The target is a VapC family toxin of a type II toxin-antitoxin system from the PVC group, represented by this sequence: MGTGVVLDTSYLITLANPARENHDIARRYWRHFMDSQTPVFLPTIVVSEFYVRQEIPPDILRCCVVLPFNWDDARKAAELGFDQLKSKTESRDALKDDVKIIAQAAVCGAGYLITDDVRTMYLSAEALRTAGKVQFAAIKLEGGFDRAAFEKGQGCFNGLLDETEAEGDV

The starting design is a 68-residue minibinder: SEILRENGYDPERRRRYFDNMKENMVELAGGELSPEEFEEFLALARRMFRAYVDSEEDIDALIEEFLQ

Predicted starting complex, target first:
Amino acid sequence: MGTGVVLDTSYLITLANPARENHDIARRYWRHFMDSQTPVFLPTIVVSEFYVRQEIPPDILRCCVVLPFNWDDARKAAELGFDQLKSKTESRDALKDDVKIIAQAAVCGAGYLITDDVRTMYLSAEALRTAGKVQFAAIKLEGGFDRAAFEKGQGCFNGLLDETEAEGDV
Amino acid sequence: SEILRENGYDPERRRRYFDNMKENMVELAGGELSPEEFEEFLALARRMFRAYVDSEEDIDALIEEFLQ
């Protein structure tokens, strides 16, 4: 049973760019991962997509376990058969890259994948989980920080002290 | 490595993650890791192994094995 979290490109963009709508939510999740010692996995597919824009901040990168995309990740992506979930009139290229990231998350044994892309990545990953093809759960930023997503662990008394981020009481 | 197999994980893949993690930190540091940077690497490696193994004793054994 995996307990780690895989980052997709949209989450990383939102985390790195304060102007993004869900930036504060992404930071709240990041702080939680660091405080709770959650392993954070960074697929090389995500690295390649993010570097089109900018370098990954070193403070983020040094906290991540980078996942190479190897032969068994490629076979897993093919096995997931994601093309069957797409209408024949839509672009297949974006969905194929999402499936590769999903495959890396499944192969590395992570419990979660976190994304800011509800329309494609979140729905795709959840469709695959509902079909029993992946075991990890997707987390979306829309709707705010959800501590319950990580309650399965045994350390429920430490990372849940995020009072500074949950400031109703500023 | 037998610890990882008993928990259902391929040790060769986790070795690759471990080695890549160290290489990335060396690149970020611009060379050989200072003692503080090396401890930071070990902390990251321990965090990774917590995804796969339940006991700190097993994590200690994996770290020792993988550093060889």
């Amino acid at each position: 049973m995996g307990t780690g979290v895989v980052l997709d490109t949209s989450y990383l963009i939102t985390l790195a760019n304060p102007a993004r709508e869900n930036h504060d939510i992404a930071r709240r999740y990041w702080r939680h991962f660091m405080d709770s010692q959650t392993p954070v996995f960074l697929p090389t597919i995500v690295v390649s997509e993010f570097y089109v824009r900018q370098e990954i901040p070193p403070d983020i990168l040094r906290c991540c376990v980078v996942l190479p995309f190897n032969w068994d990740d490629a076979r897993k992506a093919a096995e997931l058969g994601f093309d069957q979930l797409k209408s024949k009139t839509e672009s297949r290229d974006a969905l194929k890259d999402d499936v590769k990231i999903i495959a890396q998350a499944a192969v590395c044994g992570a419990g979660y994948l976190i994304t800011d892309d509800v329309r494609t990545m979140y729905l795709s990953a959840e469709a695959l989980r509902t079909a029993g093809k992946v075991q990890f759960a997707a987390i979306k930023l829309e709707g705010g920080f959800d501590r319950a997503a990580f309650e399965k662990g045994q350390g429920c008394f430490n990372g849940l002290l995020d009072e500074t981020e949950a400031e109703g009481d500023v | 490595s037998e610890i990882l197999r008993e928990n259902g994980y391929d040790p060769e893949r986790r070795r690759r993650y471990f080695d890549n993690m160290k290489e990335n930190m060396v690149e970020l540091a611009g060379g050989e890791l200072s003692p503080e940077e090396f401890e930071e690497f070990l902390a990251l490696a321990r965090r990774m192994f917590r995804a796969y193994v339940d006991s700190e004793e097993d994590i200690d054994a994996l770290i020792e094995e993988f550093l060889q």

The site on the target combines strand residues (Phe41 and Val65 to Leu67), helical residues (including Leu61 to Cys63, Asp72, Val107 and Cys108) and loop residues (including Gln37 to Pro39 and Pro68). The binder faces it with its second and third helices. All structures and binding outcomes described here are computed, not measured.

The first mutant is E40W, in the binder's third helix, where Glu40 only grazes the target's Arg62. It is predicted to bind much more weakly than the starting design. No reliable pose emerges, and so marginal a contact explains little, although a bulky indole may be hard to accommodate here.

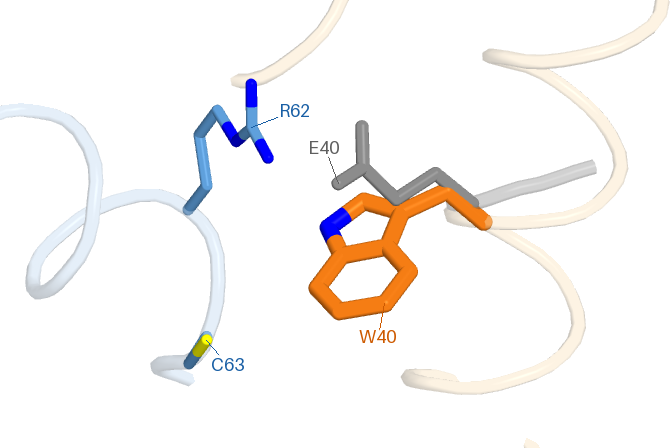
E40W near the target's Arg62 and Cys63, with the old side chain in gray, the new one in orange and target residues in blue. Each close-up shows one of several predicted models, with close polar atoms joined by dashes; the description keeps to bonds found in a majority of the models.

M48L, in the same helix, replaces a methionine that rests against the target's Val65. The calculation disfavors it. Leu48 keeps Val65 and adds Phe41, and the binder's Asn20 reaches Pro68, but the binder loses the salt bridge from Arg13 to Asp73 and the contacts of Tyr17 with Pro68 and Leu44 with Cys64. The branched leucine may seat the helices differently from the flexible methionine.

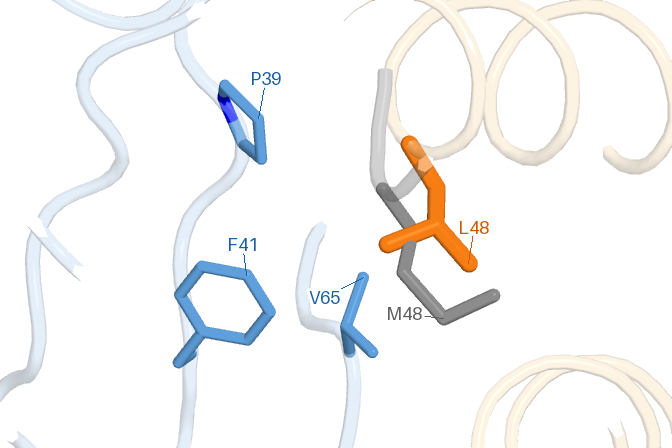
M48L with the target's Pro39, Phe41 and Val65.

The binder's Arg47 lies along the target's Met34, Gln37, Thr38 and Pro39, and R47H exchanges it for a compact ring. This mutant is far less likely to bind, by the model, which cannot place it with confidence. Histidine probably lacks the reach to cover this stretch of surface.

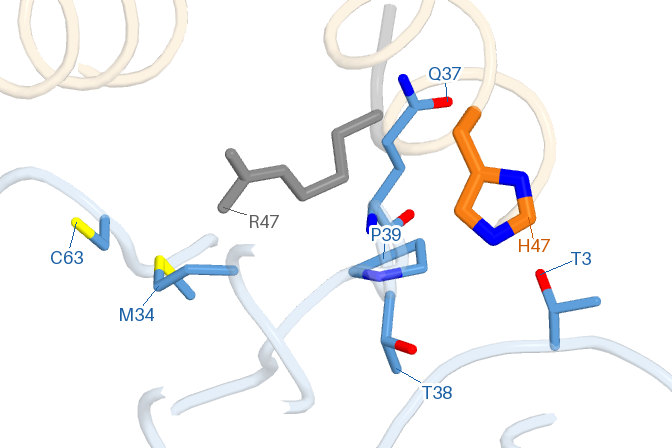
R47H with the target's Met34, Gln37, Thr38 and Pro39.

One helical turn further on, A51F enlarges a residue that sits against the target's Pro39 and Phe41. The mutation is predicted to weaken binding, and the pose becomes uncertain. Where a methyl group already meets the target, there may be no room for a phenyl ring.

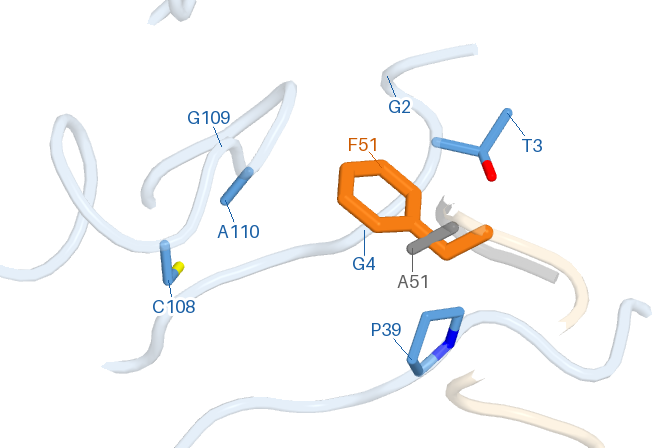
A51F with the target's Pro39, Cys108 and Gly109.

L28E alters the binder's second helix, where Leu28 contacts the target's Pro58, Leu61 and Arg62. The mutant is expected to be a weaker binder and has no dependable pose. Despite the nearby arginine, a carboxylate is probably a poor substitute for nonpolar contact with this patch.

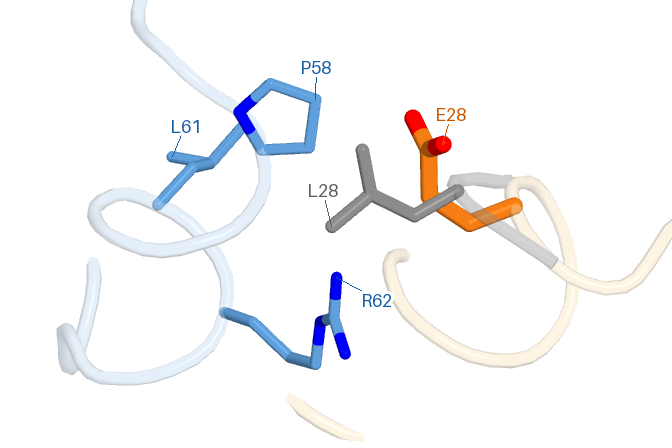
L28E with the target's Pro58, Leu61 and Arg62.

In the third helix, L44R replaces the leucine that covers the target's Cys63 and Cys64. It is strongly disfavored by the calculation, and no convincing complex forms. A likely cause is the cost of burying a charge against a largely nonpolar surface, close to the target's own Arg62.

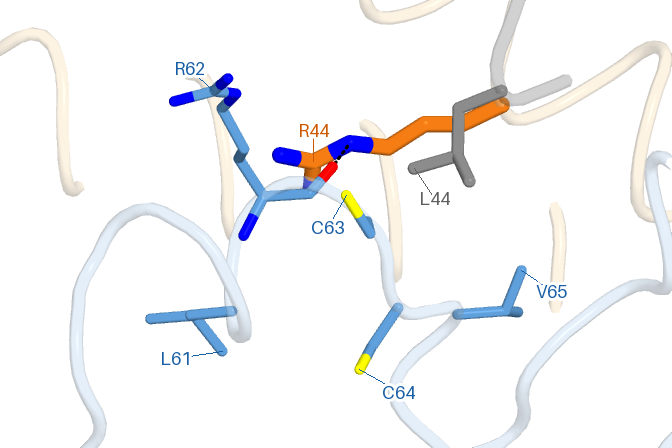
L44R with the target's Arg62, Cys63, Cys64 and Val65.

Y9W+Y17P changes both binder Tyr9, a loop residue that brushes the target's Met1 and Gly2, and Tyr17, which lies in the second helix against Val65, Leu67, Pro68 and Cys108. Predicted binding is much weaker, with no trustworthy pose. The effects cannot be separated, but proline is the natural suspect, since it removes a well-engaged ring and tends to disrupt helices.

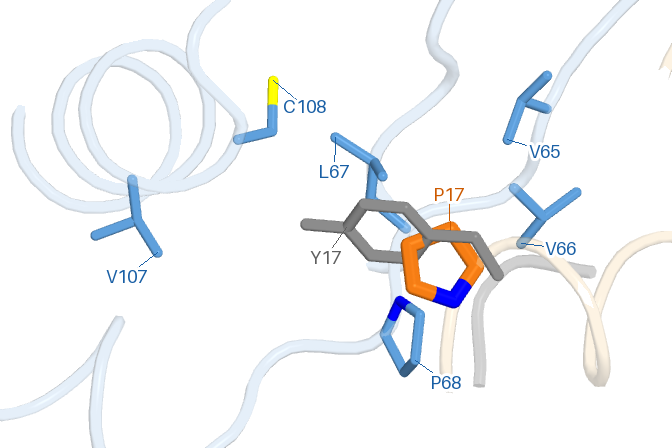
Y17P with the target's Val65, Leu67, Pro68 and Cys108.

Y17R changes that same tyrosine alone, putting a long, charged side chain in place of the ring over Leu67 and its neighbors. This mutant is expected to be a far weaker binder, and its placement is unresolved. Arginine is comfortable in helices, so the result suggests that the hydrophobic patch needs the ring's nonpolar surface as well as an intact helix.

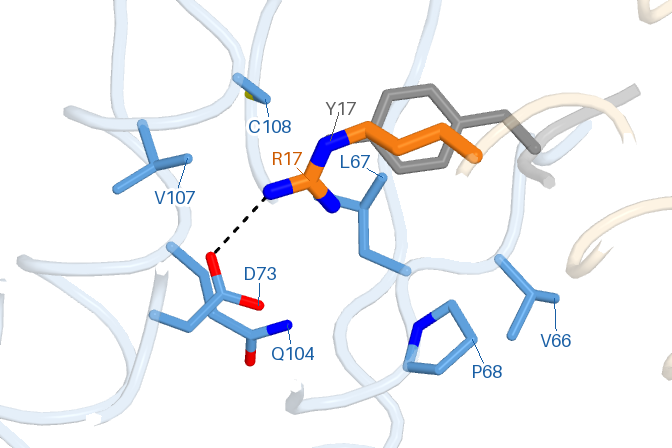
Y17R with the target's Leu67, Pro68, Asp73 and Cys108.

L28Y puts an aromatic ring where the binder's leucine meets Pro58, Leu61 and Arg62. The mutation is predicted to strengthen binding and is carried forward into the running best. Tyr28 retains Leu61 and Arg62 but not Pro58, so added contacts do not explain the gain. Its flat ring may fit well against these side chains while preserving the nonpolar character that glutamate lacks.

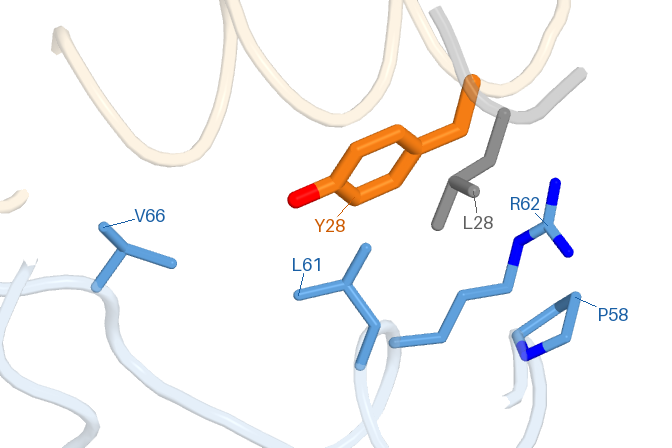
L28Y with the target's Pro58, Leu61 and Arg62.

R16Y+N20L+A29E makes three changes along the second helix. In the running best, Arg16 lightly touches the target's Asn70, Asn20 skims Val66 and Pro68, and Ala29 has no persistent partner. The calculation strongly disfavors the combination and settles on no clear pose. Such light contacts do not account for the loss, and no single mutation can be blamed.

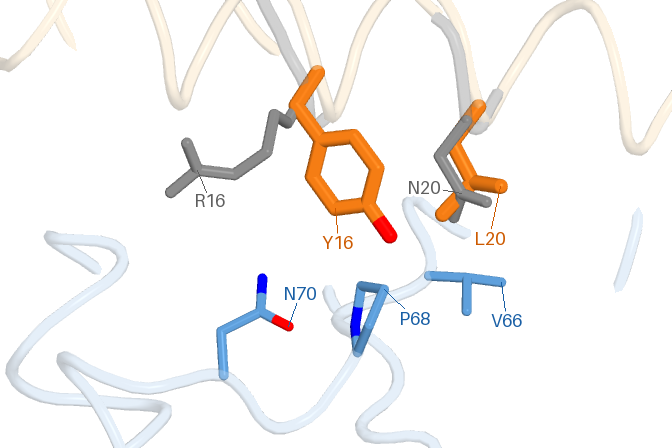
R16Y and N20L with the target's Val66, Pro68 and Asn70.

Y28W+Y52R enlarges the ring beside the target's Leu61 and Arg62 and replaces binder Tyr52, which hydrogen-bonds to the backbone of Cys108. The mutant is predicted to bind more weakly than the running best. Trp28 keeps only Leu61, Arg52 bonds to the backbone of Gly109 instead, and the binder's Ala51 loses Phe41. Either mutation could be responsible, since both parts of the interface are disturbed.

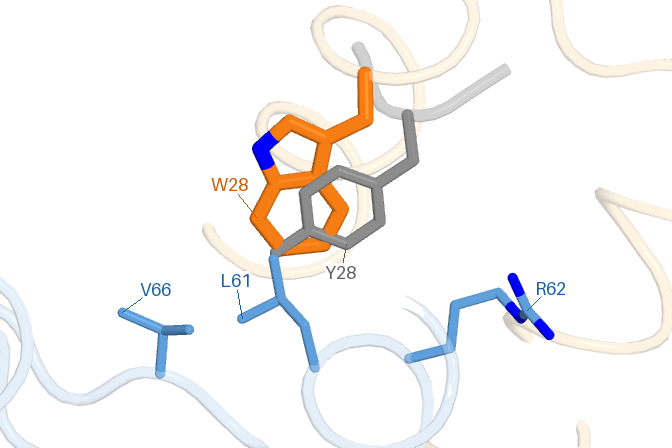
Y28W with the target's Leu61, Arg62 and Val66.

R13K+N20D replaces binder Arg13, which forms a salt bridge with the target's Asp72 and leans on Val107, together with Asn20, at the fringe of Val66 and Pro68. By the model, binding becomes much less likely, and the pose is ill-defined. Lysine may fail to reproduce the guanidinium's geometry, or aspartate may bring an unwelcome charge near the target's backbone; this mutant cannot distinguish the two.

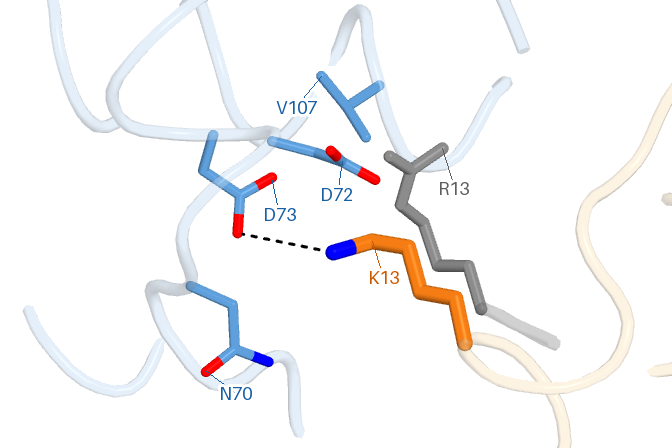
R13K with the target's Asp72, Asp73 and Val107.

R14I+M25Q+Y28L again concerns the second helix. Arg14 hydrogen-bonds to the backbone of the target's Cys108, Met25 has no stable contact, and Tyr28, which reverts to leucine, lies against Leu61 and Arg62. The calculation favors this mutant, and it becomes the running best. Ile14 has no lasting target contact and Leu28 keeps the tyrosine's partners, while Gln25 forms a hydrogen bond to the backbone of Arg62. Elsewhere, binder Arg16 gains a salt bridge with Asp72, and Asn20 bonds to the backbone of Val66 and contacts Pro68. These polar interactions plausibly outweigh the lost bond, although the credit belongs to the three mutations together.

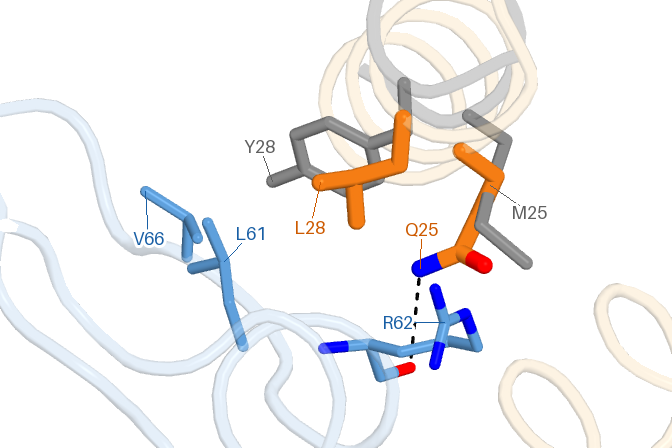
M25Q and Y28L with the target's Leu61, Arg62 and Val66.

V26I+D60E lengthens one side chain in the binder's second helix and one in its fourth, neither in sustained contact with the target. The mutant is predicted to bind more tightly, and both mutations join the running best. The new residues also stay off the target, but binder Arg50 gains a backbone hydrogen bond with Thr3. The effect is presumably indirect, perhaps through better helix stability or packing within the binder.

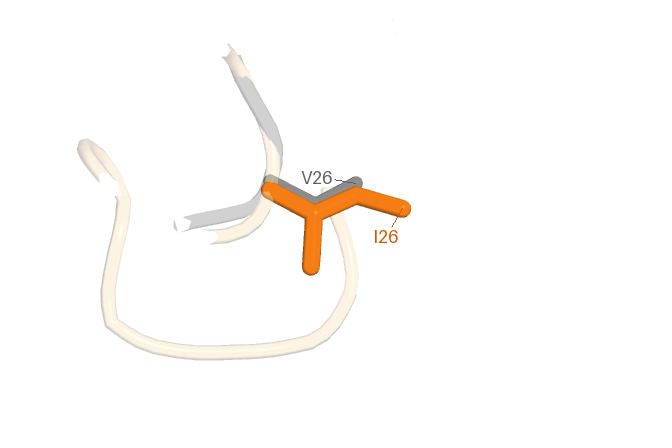
V26I, with no target residue close enough to be drawn.

R16K+Y52F replaces binder Arg16, now resting against the target's Asn70, and removes the hydroxyl from Tyr52, the partner of the Cys108 backbone. The pair is predicted to weaken binding greatly. Lys16 makes only glancing contact with Asn70, and Phe52, without the hydrogen bond, merely skims Phe41 and Cys108. Binder Arg47 gains a hydrogen bond to Gln37, but Arg50 loses Gln37 and Pro39. The missing hydroxyl is a plausible cause, though the lysine may contribute.

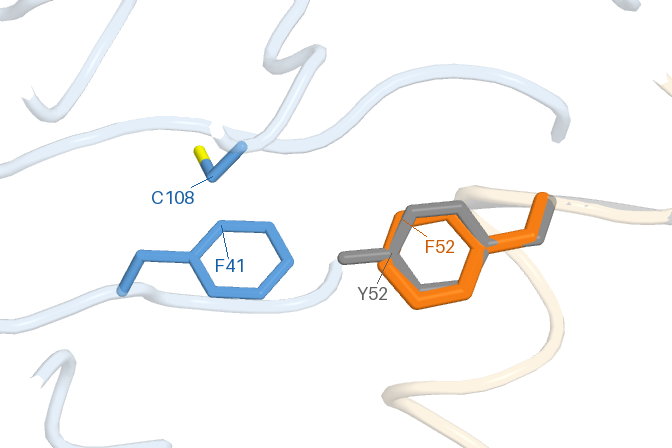
Y52F with the target's Phe41 and Cys108, the old binder laid onto the new pose.

R50N shortens the third-helix arginine, which lies across the target's Gln37 and Pro39 and shares a backbone hydrogen bond with Thr3. A much weaker binder is expected. Asn50 retains only a faint contact with Thr3, and the losses spread: binder Asn20 leaves Pro68, Met21 leaves Val65 and Arg47 leaves Met34. The long side chain therefore seems to help hold both helices in position.

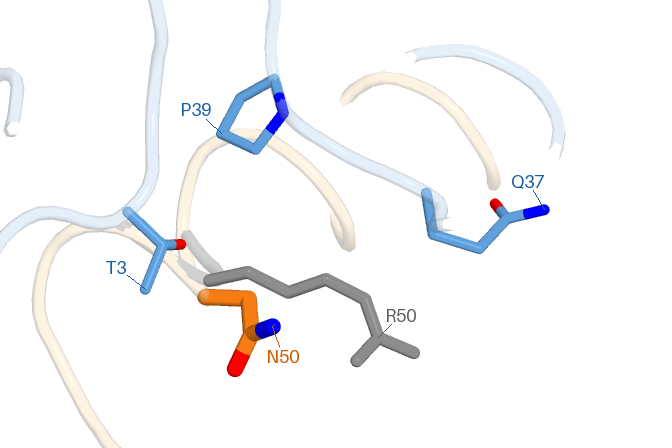
R50N with the target's Thr3, Gln37 and Pro39.

The best design overall carries R14I+M25Q+V26I+D60E, with the original leucine restored at position 28. It has a confidently modelled interface and is predicted to bind much more tightly than the starting design. Its sequence is: SEILRENGYDPERIRRYFDNMKENQIELAGGELSPEEFEEFLALARRMFRAYVDSEEDIEALIEEFLQ

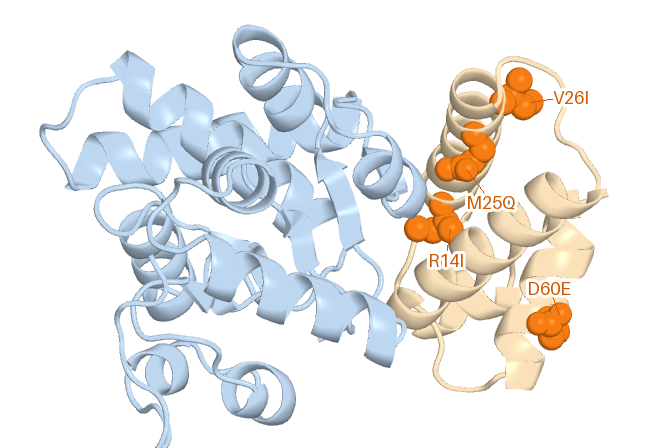
The final complex, with the target in pale blue, the binder in pale orange and side chains that differ from the start as orange spheres.

The predictions favor a binder that covers the target's nonpolar surface from Leu61 to Pro68 with uncharged side chains: Tyr17 against Leu67, Pro68 and Cys108, Met21 and Met48 against Val65, Leu44 against Cys63 to Val65, and leucine or tyrosine at position 28 against Leu61 and Arg62. Beside the target's Gln37 to Pro39 loop, they favor long arginines at binder positions 47 and 50 and a small residue at 51.

Around this core, the favored design hydrogen-bonds to the target's backbone through Asn20 (to Val66), Gln25 (to Arg62) and Tyr52 (to Cys108), and pairs Arg13 with Asp72. Support for these positions, and for Arg16, is less direct, because each is changed only in combination. The calculations argue against arginine at 17 or 44, glutamate at 28, large aromatics at 40 or 51, leucine at 48, shorter side chains at 47 or 50, and probably proline within the second helix.